# Mutations at the interface of a nanobody with a bacterial DUF4160 protein

The binder, a 123-residue nanobody, covered a surface loop of a bacterial DUF4160 domain-containing protein, together with adjoining strand residues and the start of a helix.

Target sequence: MGKVRRGGYIIVWWAGDHEPRHVHVKTSSGRKLGRLDITAMQGLEGWLPDRKLIEVIQQLKTEGRL

Starting binder sequence: QVQLQESGGGLVQAGGSLRLSCAASGRGFSTLNVGWFRQAPGKEREFVTAIDPDGSITNYADSVKGRFTISRDNAKNTAYLQMNSLKPEDTAVYYCAGYKVGTSLDDLEDAYWGQGTQVTVSS

The predicted pose of the binder on its target:
Amino acid sequence: MGKVRRGGYIIVWWAGDHEPRHVHVKTSSGRKLGRLDITAMQGLEGWLPDRKLIEVIQQLKTEGRL
Amino acid sequence: QVQLQESGGGLVQAGGSLRLSCAASGRGFSTLNVGWFRQAPGKEREFVTAIDPDGSITNYADSVKGRFTISRDNAKNTAYLQMNSLKPEDTAVYYCAGYKVGTSLDDLEDAYWGQGTQVTVSS
């Protein structure tokens, strides 16, 4: 299990989770927001992540954490 | 606070095109995501596409990618769904919804919904 707190989000992922490769996103208070396909940089099942979250995920990818 | 009304539905032959409009009245349209959803008889409502307030972030269901385009014009308080290469399986009532940025699609109870417009695609 990976977990990071950043930018007002909690971002969680599991090794071996089903395709596509994604993270689970929550608010800092733990409220579930959605799942994000980190290859396509799109919300799953139609979810629209906000711009700040997209920037946070891109930072984590650049750091090698995703 | 915002009220939405769809228009532009109708009967069209397969391969044809339609443009749906989602016109807003009241306040706050420009701060909302706009989504299009559809429901065919006997089926659950499904996500079609969505666009964020400034138009920079979109999402499309796989079944409509490359055929449908969402857009918005905040000066006119209107969002649009251009539907090309229509198929009989696109037949449904189409609804637009306005909802807060960041909202989970599992939690649209506070969304503003239009009343729907029928799209029928004949073979």
């Amino acid at each position: 299990m990976g977990k990071v707190r950043r930018g007002g989000y909690i971002i969680v992922w599991w090794a071996g989770d089903h395709e596509p490769r994604h993270v689970h996103v929550k608010t800092s208070s733990g409220r579930k927001l959605g799942r994000l396909d980190i290859t396509a940089m799109q919300g799953l099942e139609g979810w629209l992540p906000d711009r700040k979250l997209i920037e946070v995920i891109q930072q984590l990818k650049t750091e090698g954490r995703l | 606070q915002v009220q939405l009304q769809e228009s532009g539905g109708g009967l069209v032959q397969a391969g044809g095109s339609l443009r749906l409009s989602c016109a807003a009245s009241g306040r706050g349209f420009s701060t909302l995501n706009v989504g299009w959803f559809r429901q065919a008889p006997g089926k659950e409502r499904e996500f079609v596409t969505a666009i964020d307030p400034d138009g920079s972030i979109t999402n499309y269901a796989d079944s409509v990618k490359g055929r449908f385009t969402i857009s918005r014009d905040n000066a006119k308080n209107t969002a649009y769904l251009q539907m090309n290469s229509l198929k009989p399986e696109d037949t449904a009532v189409y609804y637009c919804a306005g909802y807060k940025v960041g909202t989970s699609l599992d939690d649209l109870e506070d969304a503003y919904w239009g009343q729907g417009t029928q799209v029928t695609v004949s073979s």

All structures and binding outcomes described here were computed, not measured. Residues are numbered sequentially along each chain, not by an antibody scheme.

Initially, binder N33 (CDR1) and A50 (CDR2) lay against target L48, and framework F47 against target G46. In CDR2, D54, S56 and I57 surrounded target R51, while N59 hydrogen-bonded to the target backbone. In CDR3, V101 met target D50, S104 met target L33, and L105 rested on the loop.

## L105V

L105V in the binder was expected to leave affinity about the same. The leucine had rested on target G46 and W47, whereas the shorter valine formed a backbone-to-backbone hydrogen bond with target L33. Binder Y60 also gained a backbone hydrogen bond to target Q42. Gains and losses may have balanced, and the starting design was retained.

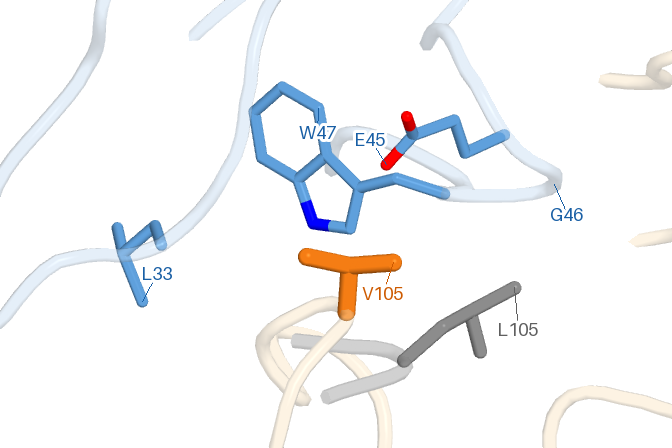
L105V beside target L33, E45, G46 and W47, with the old side chain gray, the new one orange and target residues blue. Only one of the repeated predictions is pictured each time, with dashes for its possible hydrogen bonds; a bond that most other predictions lack is treated as absent in the text.

## S56N and L105F

Introduced together, S56N and L105F were a predicted setback for binding. Binder S56 had hydrogen-bonded to target R51, and L105 had contacted target G46 and W47. The variant could not be placed reliably, so neither mutation could be singled out, and both were dropped.

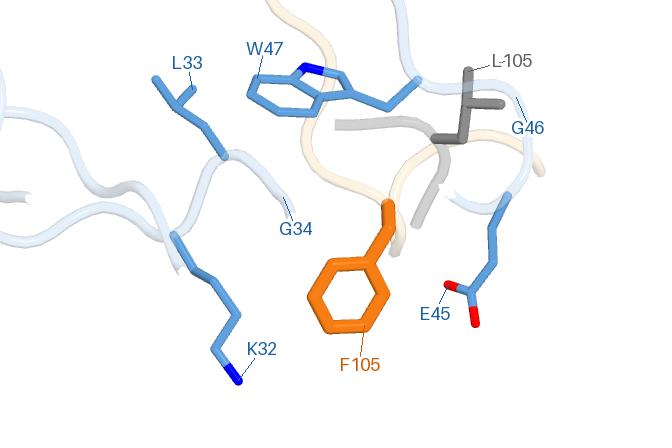
L105F near target L33, G46 and W47.

## D52N

The D52N variant was predicted to roughly keep the affinity of the starting design. Aspartate and asparagine at this CDR2 position both only grazed target L48, suggesting that the charge mattered little in this setting. The mutation was not kept.

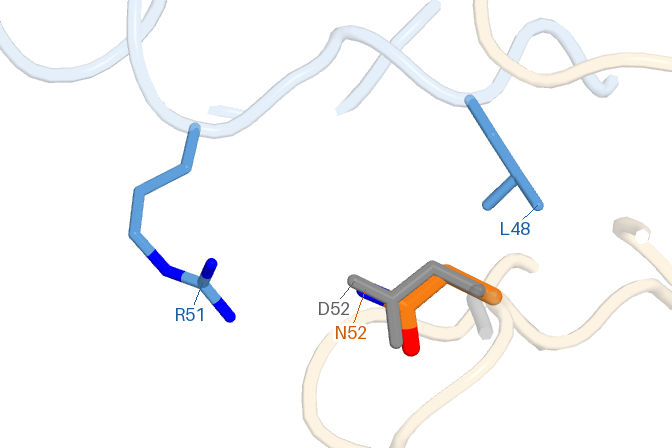
D52N near target L48 and R51.

## G55T, G102R and S104T

G55T, G102R and S104T in the binder were expected to lower affinity. G55 had lacked a stable contact, G102 had skimmed target L33, W47 and L48, and S104 had leaned on target L33. Replacing glycines may have crowded or strained the binder loops, but no dependable pose showed this. All three were discarded.

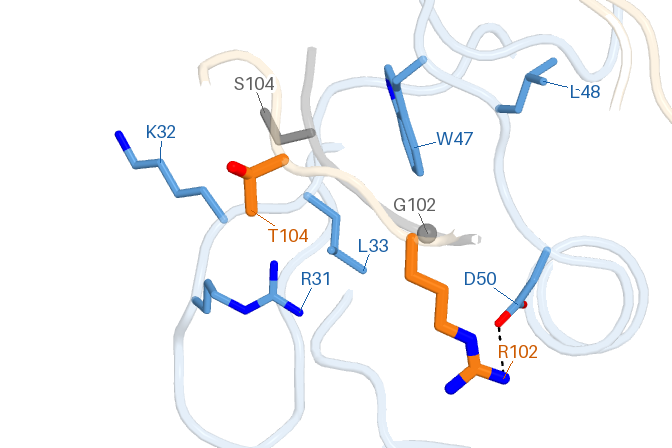
S104T and G102R near target L33, W47 and L48.

## N59L

Introduced into the starting binder, N59L was a setback for predicted binding and was set aside. The asparagine had contacted target G46 and hydrogen-bonded to the backbone of target G43 and W47. A leucine side chain cannot make those bonds, and perhaps nothing compensated in this background. Its placement remained uncertain.

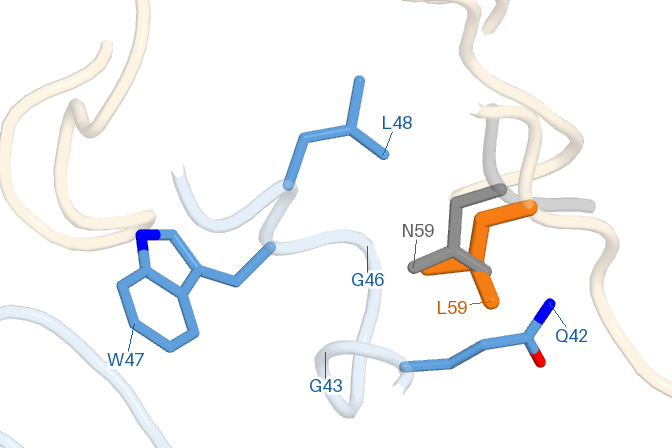
N59L near target Q42, G43, G46 and W47.

## S104G and L105V

The S104G/L105V variant was predicted to gain affinity and became the best design so far. Binder G104 only brushed target L33 and nearby residues, while V105 made a backbone hydrogen bond with L33 and packed against target E45 and W47. Binder D106 reached target K32, and binder N59 lost its packing against target G46.

Because L105V alone had been neutral, S104G made the difference, at least alongside valine. A flexible glycine may have let its neighbor combine backbone pairing with side-chain packing.

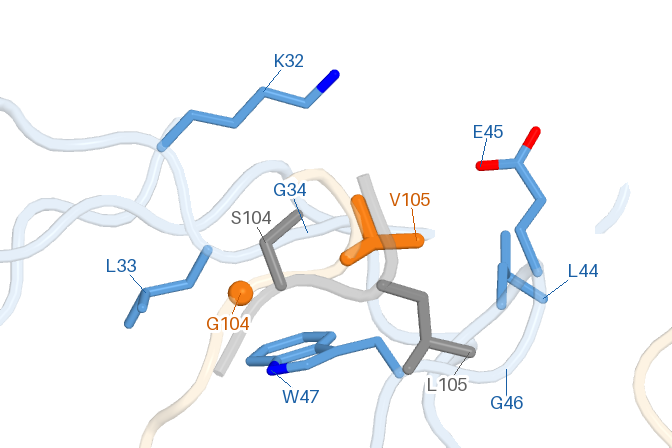
L105V and S104G near target K32, L33, E45 and W47.

## D52E, T58M and N59T

D52E, T58M and N59T in CDR2 were expected to lower affinity sharply and were rejected. Binder D52 and T58 had been peripheral, but N59 had contacted target Q42 and bonded to the backbone of target G43 and W47. Threonine may have been too short to substitute, although the variant had no reliable pose and the mutations were not separated.

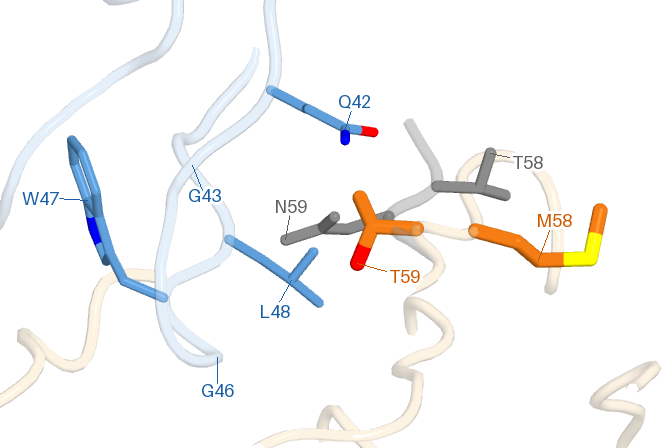
N59T and T58M near target Q42, G43, W47 and L48.

## T58I and N59P

Introduced as a pair, T58I and N59P were a large setback for modelled binding and were not kept. Binder T58 had only grazed target Q42 and L48. Proline cannot reproduce the hydrogen bonds of binder N59 and may have distorted the backbone, but no trustworthy complex emerged to support this.

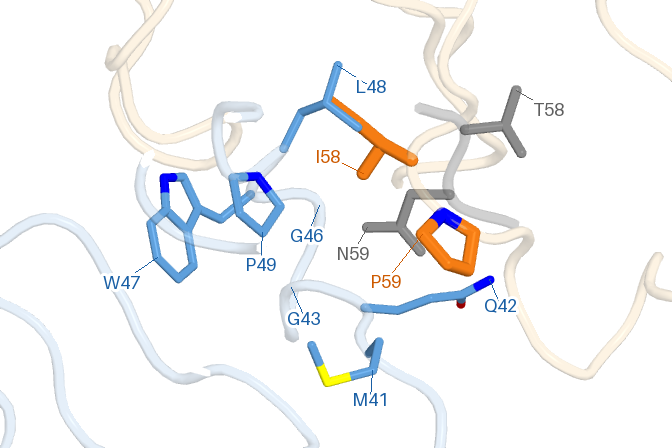
N59P and T58I, laid onto the earlier design's pose, near target Q42, G43, W47 and L48.

## V34T

The V34T variant was predicted to roughly match the affinity of the best design so far. Neither valine nor the similarly shaped, more polar threonine made steady target contact from this CDR1 position. The best design so far was unchanged.

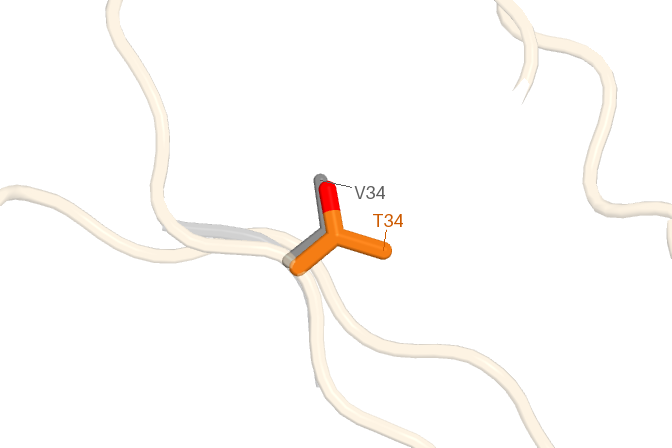
V34T, with no target residue close enough to be drawn.

## V34T, I51M and N59L

V34T, I51M and N59L in the binder were expected to raise affinity, and all were carried forward. T34 stayed off the interface, and M51, like the isoleucine, only skimmed target L48. L59 gave up the asparagine's hydrogen bonds and lay against target Q42 and G46. Packing of binder V105 against target E45, and of binder D106 against target K32, was lost.

The contacts did not explain the gain. N59L alone had been unfavorable and V34T neutral, so the leucine may have needed its companion mutations or the altered CDR3.

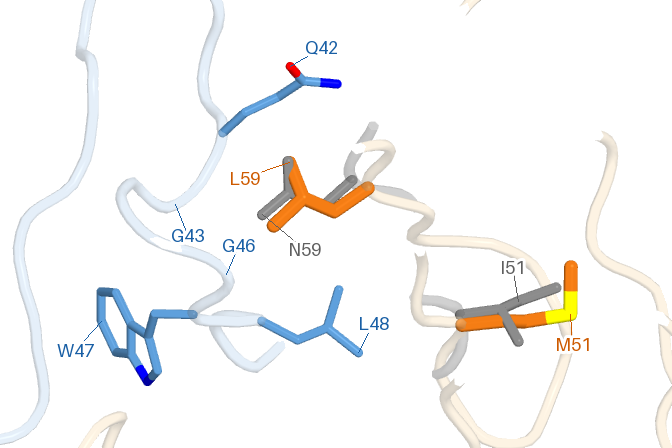
N59L and I51M near target Q42, G46 and L48.

## D52N in the updated binder

Introduced into this binder, D52N was a predicted improvement and was adopted. D52 had by now formed a salt bridge with target R51, whereas N52 only brushed target L48 and R51. Losing a salt bridge does not explain a gain. Possibly a second carboxylate near binder D54 cost more in repulsion or desolvation than it returned, a penalty absent earlier when D52 did not engage R51.

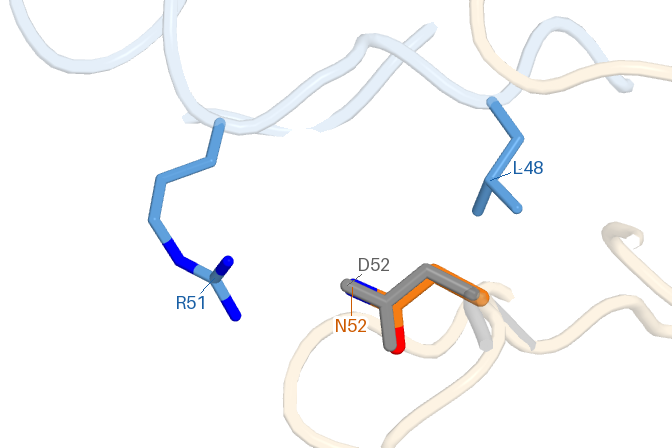
D52N beside target L48 and R51.

## Y99I and G104F

The Y99I/G104F variant was predicted to lose much affinity and was discarded. In CDR3, Y99 had lightly touched target L48, and G104 target L33 and W47. Phenylalanine may have removed the room or flexibility that glycine provided, but the pose was unresolved and Y99I could also have contributed.

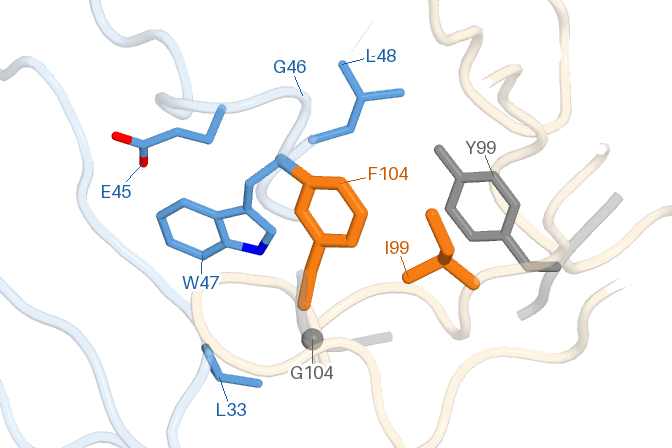
G104F and Y99I near target L33, W47 and L48.

## I57D and T103V

I57D and T103V in the binder were expected to lower affinity greatly, and neither was kept. I57 had nestled against target L48, R51 and I54, a largely nonpolar surface probably ill suited to aspartate, which only grazed target L48 and P49. Binder position 103 lost its backbone hydrogen bond to target W47.

The salt bridge from binder D54 to target R51 and the packing of binder V105 against W47 also disappeared. New contacts from binder F47, L59 and Y99 apparently did not compensate.

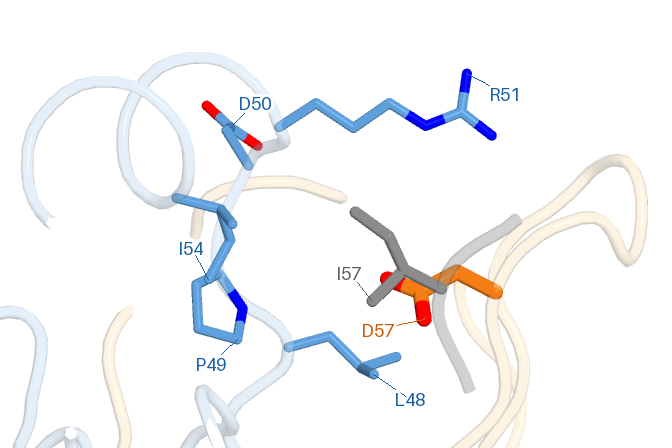
I57D near target L48, P49, R51 and I54.

## V105D

Introduced alone, V105D was a large predicted setback and was rejected. The valine had paired with the backbone of target L33 and rested on target W47. Burying a charge beside that indole ring would probably be costly, though the variant could not be positioned with confidence.

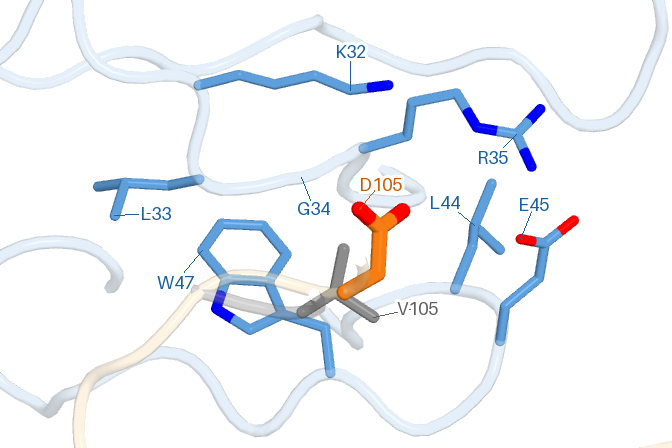
V105D near target L33, E45 and W47.

## V105G

The V105G variant was predicted to lose substantial affinity, so valine stayed. Glycine kept neither the hydrogen bond to target L33 nor the packing against target W47. Binder A50 also released target L48, and binder D54 and S56 lost their bonds to target R51, while binder F47, L59 and Y99 gained contacts. The valine side chain thus seemed to help position the whole interface.

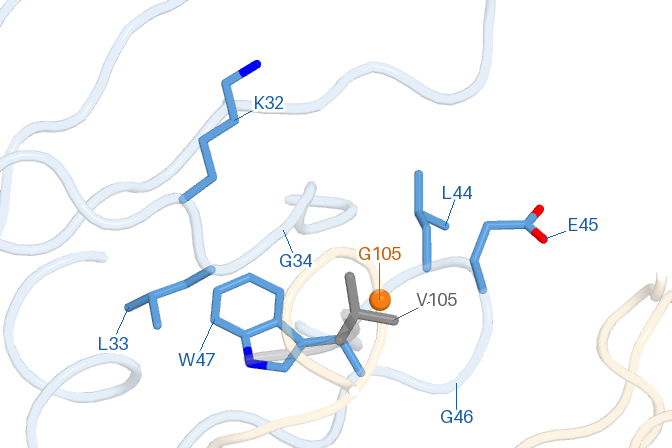
V105G near target L33, L44, E45, G46 and W47.

## N33H and S56K

N33H and S56K in the binder were expected to lower affinity markedly and were dropped. H33 still lay against target L48, but K56 lost the serine's hydrogen bond to target R51 and found no stable partner. Binder I57 lost packing against R51, and binder T103 and V105 their hold on target W47, although binder D106 gained packing against target K32. Repulsion between lysine and arginine was a plausible cause, but neither mutation was tested alone.

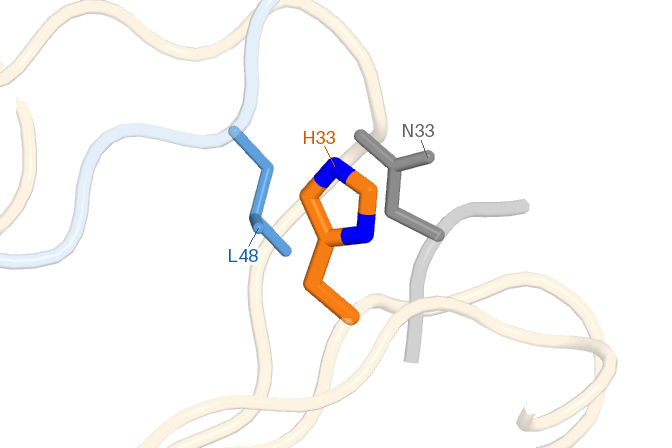
N33H beside target L48.

## Final design: V34T, I51M, D52N, N59L, S104G and L105V

The overall best design had a confidently modelled interface and was predicted to bind far better than the start.

Final binder sequence: QVQLQESGGGLVQAGGSLRLSCAASGRGFSTLNTGWFRQAPGKEREFVTAMNPDGSITLYADSVKGRFTISRDNAKNTAYLQMNSLKPEDTAVYYCAGYKVGTGVDDLEDAYWGQGTQVTVSS

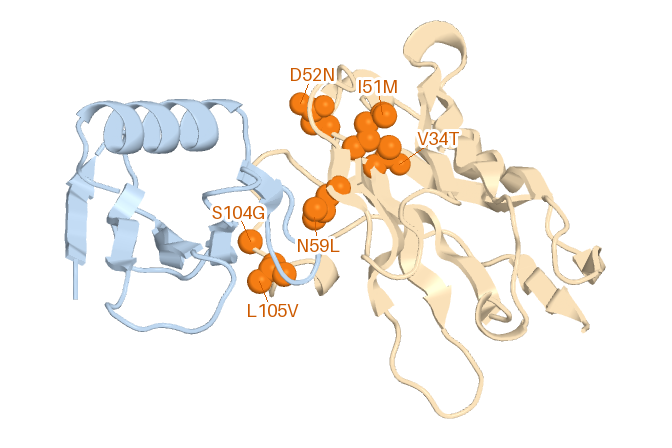
The whole final complex, with the target pale blue, the binder pale orange and side chains that differ from the start as orange spheres.

In CDR3, the predictions favored glycine at 104 followed by valine at 105, which paired with the backbone of target L33 and covered target W47. Around them, binder T103 hydrogen-bonded to W47, V101 met target D50, and D106 formed a salt bridge with target K32.

In CDR2, they favored acidic D54, small polar S56 and hydrophobic I57 around target R51. Binder N33 and A50 covered target L48, and binder F47 covered target G46. Neutral N52, and L59 against target Q42 and G46, were favored only in combination with other mutations.

The predictions argued against aspartate or glycine at binder position 105. With less certainty, because these mutations came in groups, they also disfavored phenylalanine at 104 or 105, lysine at 56, aspartate at 57, and threonine or proline at 59.